# Antibody substitutions at the surface of an ImmA/IrrE metallo-endopeptidase

A tyrosine on a helix of the ImmA/IrrE family metallo-endopeptidase from Culicoidibacter larvae meets the tip of the heavy-chain CDR-H3 loop of a designed antibody Fv. The wider site combines hydrophobic side chains, histidines and acidic residues. All structures and effects described here are predicted by a model, and none comes from a binding measurement.

Target sequence: MIEKIYDMVGSYDVCDIANRFGITITEVHPSLLSELGMIIPKLRTVYVREDLSPNLFEYTVAHELGHFFLHGHLVNNELYFSGFKGKLEKEANDFAIALVAKHHSIPEKQVKFYLNDTFPFLKLA

Starting Fv: VH: QVQLQESGPGLVKPSETLSLTCAVSGHRINRTYYWGWIRQPPGRGLEWIGSIDVRGRSTTNPSLKSRATISVDTSKNQFSLKLNSVTAADTAVYYCARLMFPFGSFAYWGQGTLVTVSS VL: DIQLTQSPSFLSASVGDRVTIICRASQGIEFYLAWYQQKPGKAPKLLIYAGDNLRSGVPSRFSGSGSGTEFTLTISSLQPEDFATYYCQQDNSDPLTFGQGTKVEIK

Computed backbone of the complex, before any changes:
Amino acid sequence: MIEKIYDMVGSYDVCDIANRFGITITEVHPSLLSELGMIIPKLRTVYVREDLSPNLFEYTVAHELGHFFLHGHLVNNELYFSGFKGKLEKEANDFAIALVAKHHSIPEKQVKFYLNDTFPFLKLA
Amino acid sequence: QVQLQESGPGLVKPSETLSLTCAVSGHRINRTYYWGWIRQPPGRGLEWIGSIDVRGRSTTNPSLKSRATISVDTSKNQFSLKLNSVTAADTAVYYCARLMFPFGSFAYWGQGTLVTVSS
Amino acid sequence: DIQLTQSPSFLSASVGDRVTIICRASQGIEFYLAWYQQKPGKAPKLLIYAGDNLRSGVPSRFSGSGSGTEFTLTISSLQPEDFATYYCQQDNSDPLTFGQGTKVEIK
């Protein structure tokens, strides 16, 4: 998946990928979004909190792009989902770790280690 | 491929303001990176001056006692350093650099520019 | 502030020698340690990040090890282009700090 995206975009940068696929990244005040980010695929819009550091912004957008590319046919259903969400979130997490790793030419294990150490609230398996 | 190039006066008088600009090419300054300034006095080691993100959120080395201001201009794809009230101790080669995510290492550096503080 | 101290500050070596440089941190920094090579008149070049990760394109004769407070840069067989000054740098906490440097010269 990620290599096919790279073949189309020429970049692993989440901002370049979003732009190439017509996805708008909109930053919002933390009072308007309890999660770090969310995607609305019908609107081709990722909403992301404006108070994120660059590293957390990249991971968060990569996570929402994971939902767009892997779960696009299911995402509207997810607005109302329950235990099924855990699997989809793990797949989006794995996608995000892989994309960030490719972008920086760093092993996925080191990206996961950094994110868990720096942002322990992410609880990445 | 990202390239960084420092520019600014090579000579600054004591008590004046040192002002440098880093032009970024091959990549847009965007939300996913920190951009930094590092200096090196002649024959001496490296000192981190500070870093900034595209939203203008910056951190600076406390050793500079708030004399350093870092800013970004996305329309010009540039970021800048101002260092107030300079003395001879501020004579150094100044480098701009991009931080490597996820670790705060500097993988991309400008070639450096010498700034001499002298009367 | 985290102080980094390198040992030795200066060494003289011959081509083919195994070279070891130590960086000690004043407090624990886990794995948040990088190594740079700098030649006169040039910007530093990142060799190793996160303690032991070799940057893409850096020769395999360079390796890093250690964690916590003590880190080592090793050059397994010194080459002519390796005569330079080497710096460690921590990114565990702000301010980001560098070691004082280790100058490797030809014997």

Numbering is sequential along each chain rather than by an antibody scheme. Antibody residues are marked heavy or light, and all others belong to the target.

## Round 1. Heavy Y33G

Heavy Y33G removes a CDR-H1 side chain that hydrogen-bonds to His103 and rests against His103 and His104. The predicted effect is strongly negative, and the starting design remains the parent sequence. The variant cannot be placed reliably on the target. Glycine probably both empties the space filled by the ring and loosens the loop.

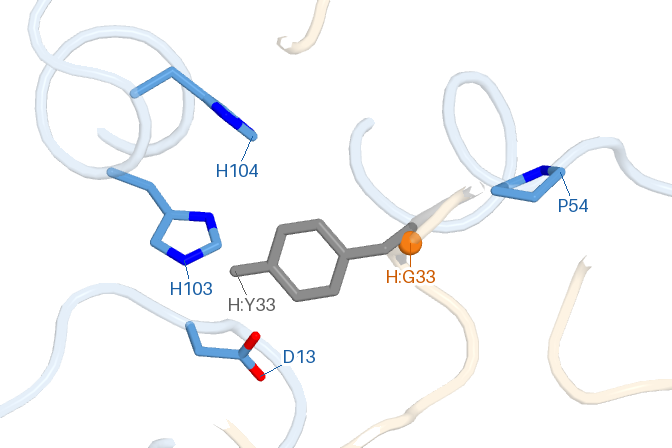
Heavy Y33G is shown with the old side chain in gray, the new residue in orange, and target Asp13, Pro54, His103 and His104 in blue. These views use one predicted model apiece and draw its polar contacts as dashes; a bond that most other predictions lack is treated as absent in the text.

## Round 2. Heavy Y34L

Heavy Y34L replaces the neighboring tyrosine, which lies against Pro54. The substitution is expected to hurt and is dropped. No dependable complex emerges, but aromatic faces often stack well on proline, and a branched leucine may fit less closely.

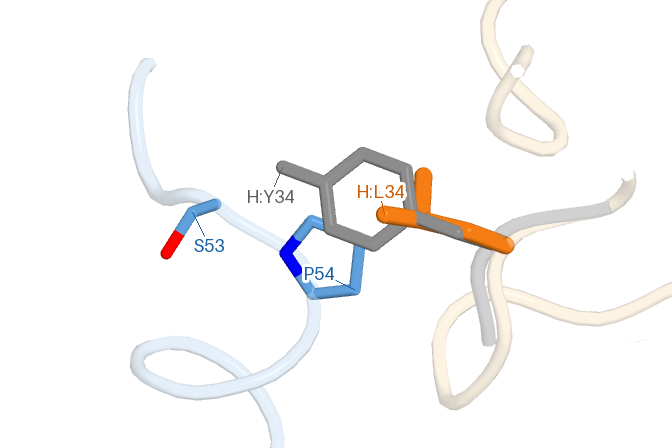
Heavy Y34L appears beside target Ser53 and Pro54.

## Round 3. Heavy R31E and Y33V

Heavy R31E reverses the charge of an arginine that forms a salt bridge with Glu27, touches Phe57 and hydrogen-bonds to the backbone of Glu50 and Leu52. Heavy Y33V shortens the residue beside His103 and His104. Together they are expected to hurt greatly, so the parent sequence stands. The binding geometry is uncertain. Repulsion from Glu27 is plausible, but its effect cannot be separated from the loss of the tyrosine.

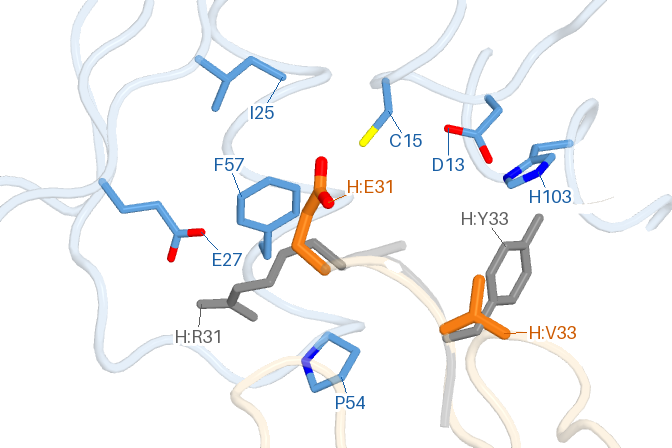
Heavy R31E and Y33V are overlaid on the earlier pose, near target Asp13, Glu27, Phe57 and His103.

## Round 4. Heavy R57N, light Y49W and N53F

Heavy R57N replaces a hydrogen-bond donor to the Leu52 backbone, while light Y49W and N53F enlarge residues touching Ile106 and Gln110, respectively. The predicted effect is large and negative, and none is kept. Without a reliable pose the cause remains open, although a lost backbone bond or crowding by the larger rings could contribute.

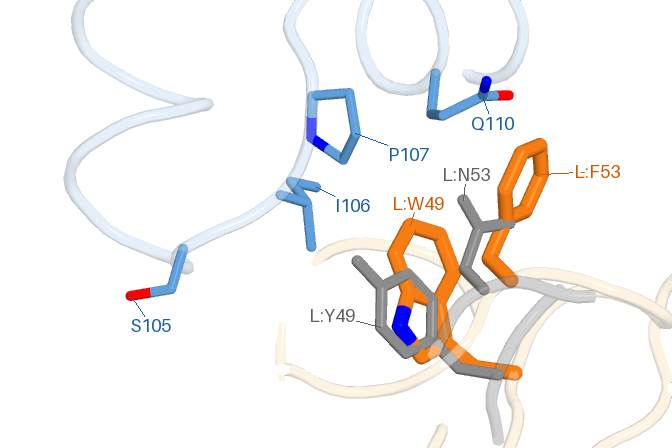
Light Y49W and N53F are drawn with target Ser105, Ile106, Pro107 and Gln110.

## Round 5. Heavy R55Y and light F31K

Heavy R55Y neutralizes a CDR-H2 residue that bridges Glu27 and Glu50, and light F31K puts a charge where a ring meets Phe113. The pair is discarded after a strongly negative prediction. The model settles on no clear arrangement. Either change could be responsible, since one removes charge pairing and the other aromatic packing.

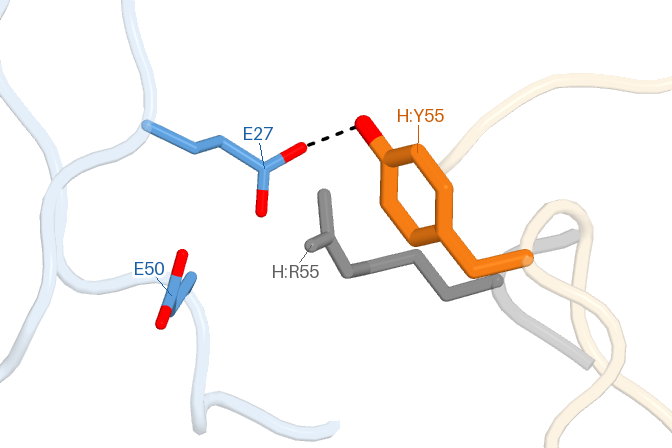
Heavy R55Y is shown with target Glu27 and Glu50.

## Round 6. Heavy R31N

Heavy R31N changes only the arginine that reaches Glu27, Phe57 and the backbone of Glu50 and Leu52. Its predicted effect is negative, and the arginine stays. The new contacts cannot be assigned with confidence. Because a neutral replacement also fares poorly, the arginine's length and positive charge probably matter in their own right.

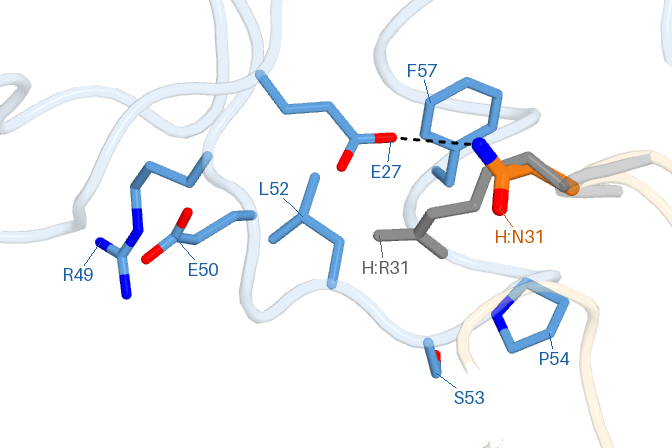
Heavy R31N appears with target residues including Glu27, Glu50, Leu52 and Phe57.

## Round 7. Heavy F101S

Heavy F101S puts a small polar residue in CDR-H3, where phenylalanine contacts Asn55, Val100, His104 and Tyr114. The predicted effect is strongly positive, and the variant becomes the parent sequence.

Heavy Ser101 makes a backbone hydrogen bond to Asn55. Light Glu30, Phe31 and Tyr32 gain packing against Phe113, Gln110 and Tyr114, respectively, while some contacts disappear, including the backbone bond from heavy Pro102 to Tyr114. The bulky ring may have propped the antibody in a position that kept CDR-L1 from settling against the target.

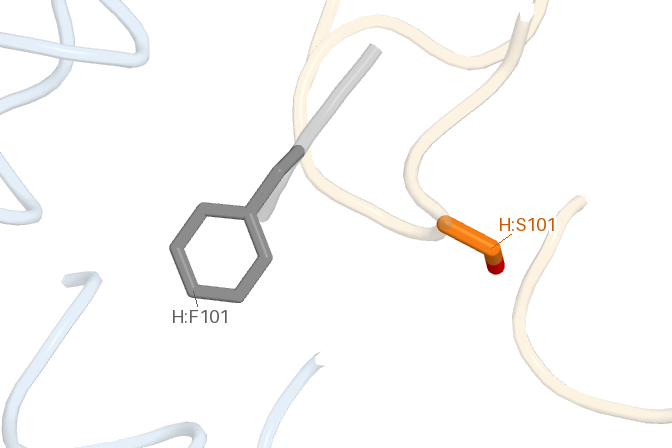
Heavy F101S is shown with the old binder overlaid on the new pose and no target residue near enough to draw.

## Round 8. Heavy R55N and light F31L

Heavy R55N shortens the partner of Glu27 and Glu50, and light F31L replaces the ring now lying against Gln110 and Phe113. These substitutions are expected to hurt substantially and are not retained. Heavy Asn55 only grazes the glutamates. Light Leu31 keeps Phe113 but loses Gln110, as do light Ala50 and Asn53, which had hydrogen-bonded to it. Lost salt bridges and looser light-chain contact may both contribute.

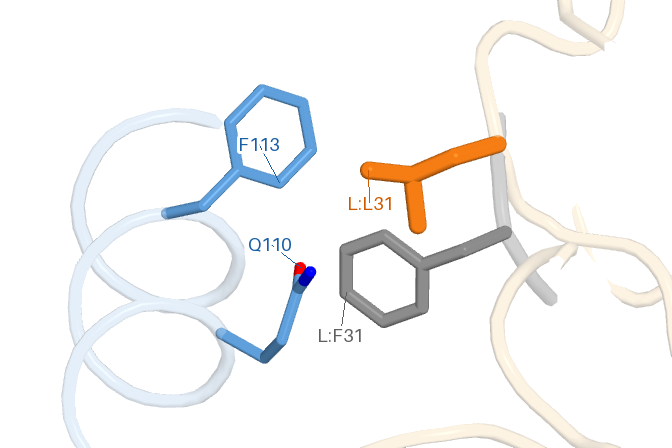
Light F31L is drawn beside target Gln110 and Phe113.

## Round 9. Heavy D53N

Heavy D53N converts a carboxylate touching Pro54 into an amide of similar size. The predicted effect is negative, leaving the parent sequence unchanged. Heavy Asn53 still touches Pro54, and heavy Tyr33 gains a bond to Asp13. However, heavy Arg55 loses packing on Glu27, and heavy Arg57 loses its bonds to the Asp51 and Leu52 backbone. The aspartate may therefore serve to orient these nearby arginines.

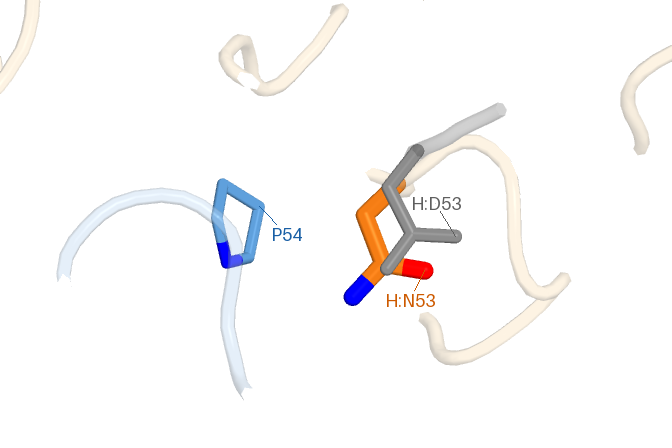
Heavy D53N is shown next to target Pro54.

## Round 10. Heavy Y33R and light Y32K

Heavy Y33R replaces the tyrosine bonded to His103, and light Y32K replaces one that touches Tyr114 and hydrogen-bonds to Asp117. The combination is expected to hurt severely and is set aside. No trustworthy pose results. Flexible cations may be poor substitutes for these rings even with acidic residues nearby, though neither change is tested alone.

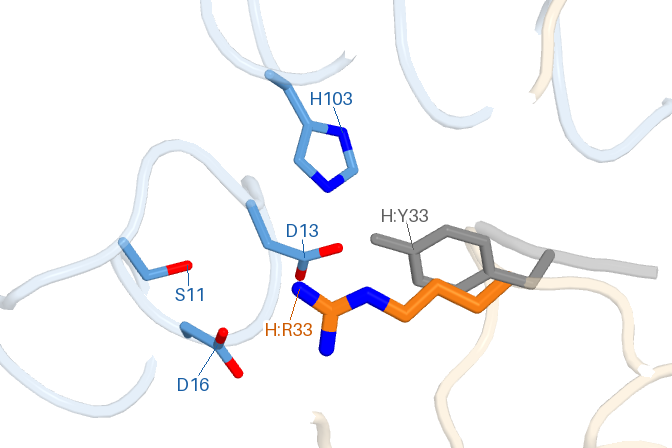
Heavy Y33R appears with target Ser11, Asp13, Asp16 and His103.

## Round 11. Light Y49G

Light Y49G removes a framework side chain that lies against Ser105 and Ile106 and hydrogen-bonds to the backbone of His104 and Ser105. With a negative predicted effect, it is not carried forward. Glycine makes no persistent target contact, and light Ala50 loses its backbone bond to Gln110. The tyrosine appears to anchor this edge of the interface.

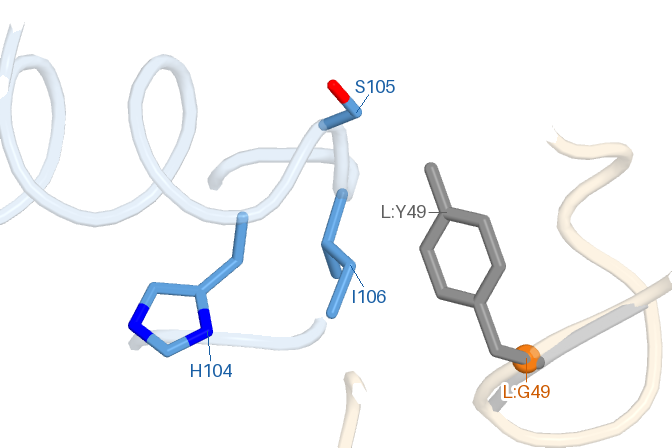
Light Y49G is drawn with target His104, Ser105 and Ile106.

## Round 12. Heavy S101F and light F31Y

Heavy S101F restores phenylalanine where serine makes a backbone bond to Asn55, and light F31Y adds a hydroxyl to the ring contacting Gln110 and Phe113. The predicted effect is strongly negative, and both are dropped. Heavy Phe101 regains its earlier packing, but light Tyr31 misses Gln110, light Glu30 leaves Phe113, and light Ala50 loses its bond to Gln110. This partly reverses round 7 and points to the bulk of heavy Phe101, although the added hydroxyl may share the cost.

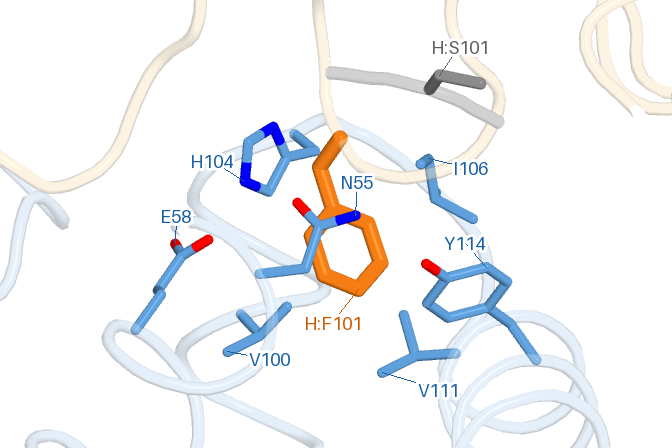
Heavy S101F is shown near target Asn55, Val100, His104 and Tyr114, with the old binder overlaid on the new pose.

## Round 13. Light Y32F

Light Y32F keeps the ring that touches Tyr114 but deletes the hydroxyl bonded to Asp117. This substitution is expected to hurt greatly, so tyrosine is retained. Light Phe32 contacts Phe113 and Tyr114 but offers the aspartate no donor. That hydrogen bond is apparently worth more than the extra packing.

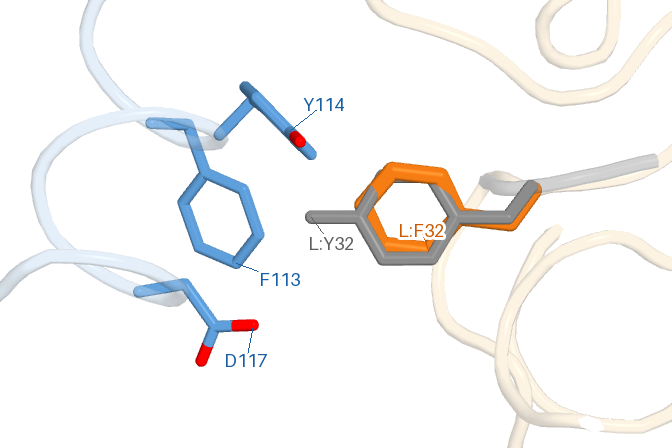
Light Y32F appears with target Phe113, Tyr114 and Asp117.

## Round 14. Heavy P102L and light N92R

Heavy P102L replaces a proline resting on Tyr114, and light N92R lengthens a CDR-L3 residue with no stable target contact. The pair is expected to help, and both enter the parent sequence.

Heavy Leu102 reaches Asn55, Val100, His104, Val111 and Tyr114, with a backbone bond to Tyr114. Light Arg92 forms a salt bridge with Asp117. Leucine covers much of the surface once touched by heavy Phe101, perhaps from a position more compatible with light-chain contact. Either substitution, or both, could account for the gain.

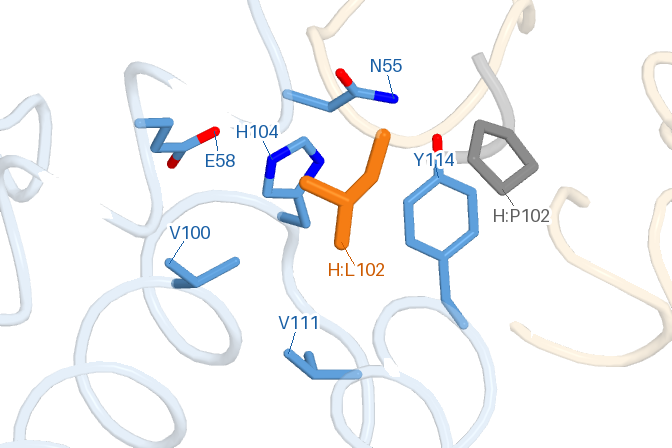
Heavy P102L is drawn near target Asn55, Val100, His104, Val111 and Tyr114, with the old binder overlaid on the new pose.

## Round 15. Heavy N30G and L99A, light E30K

Heavy N30G removes a side chain that bonds to Asp13 and touches Cys15, while heavy L99A trims one with no lasting target contact. Light E30K reverses the charge of a glutamate lying against Phe113 and close to Asp117. The predicted effect is positive, and all three are kept.

Light Lys30 retains Phe113 and forms a salt bridge with Asp117. Neither new heavy-chain residue steadily touches the target, heavy Tyr33 loses His103, and heavy Ser101 loses a bond to His104. Turning repulsion into attraction is a likely source of the benefit, but the individual contributions are unresolved.

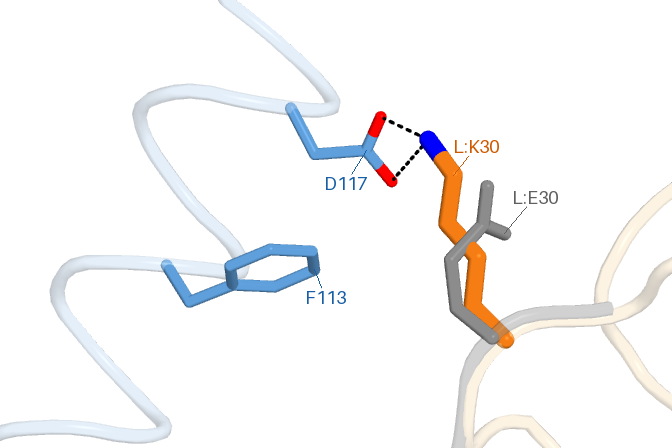
Light E30K is shown beside target Phe113 and Asp117.

## The resulting design and what the target favors

The best design overall carries heavy N30G, L99A, F101S and P102L with light E30K and N92R. Its predicted effect relative to the start is strongly positive, and its interface is modelled with confidence.

Final Fv: VH: QVQLQESGPGLVKPSETLSLTCAVSGHRIGRTYYWGWIRQPPGRGLEWIGSIDVRGRSTTNPSLKSRATISVDTSKNQFSLKLNSVTAADTAVYYCARAMSLFGSFAYWGQGTLVTVSS VL: DIQLTQSPSFLSASVGDRVTIICRASQGIKFYLAWYQQKPGKAPKLLIYAGDNLRSGVPSRFSGSGSGTEFTLTISSLQPEDFATYYCQQDRSDPLTFGQGTKVEIK

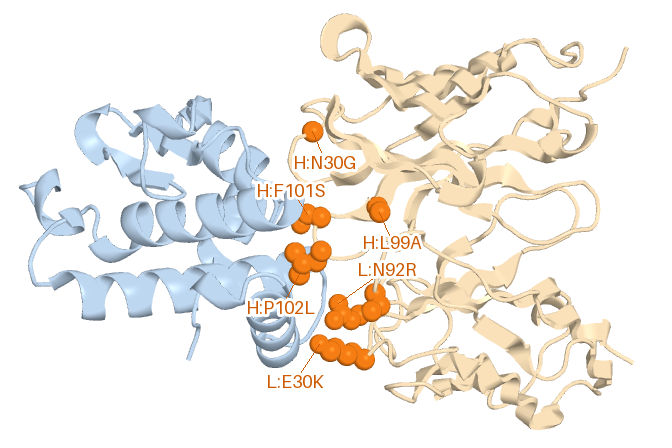
The final complex shows the target in pale blue and the antibody in pale orange, with side chains that differ from the start as orange spheres.

The predictions favor positive charge facing both acidic regions of the site. On one side, heavy Arg31 pairs with Glu27, heavy Arg55 pairs with Glu27 and Glu50, and heavy Arg57 bonds to the adjacent loop backbone, possibly supported by heavy Asp53. On the other, Asp117 accepts a hydrogen bond from light Tyr32 and salt bridges from light Lys30 and Arg92, although each cation is tested only alongside other substitutions.

Between these regions, the favored pattern is a small residue at heavy 101 and a hydrophobic one at heavy 102 that reaches Val100 and Tyr114. Aromatic rings complete the interface, with heavy Tyr33 near Asp13, heavy Tyr34 on Pro54, light Phe31 on Phe113 and light Tyr49 on Ile106. The predictions argue against phenylalanine at heavy 101, stripping away these surrounding rings, neutralizing heavy Asp53 or the interface arginines, and removing the hydroxyl of light Tyr32.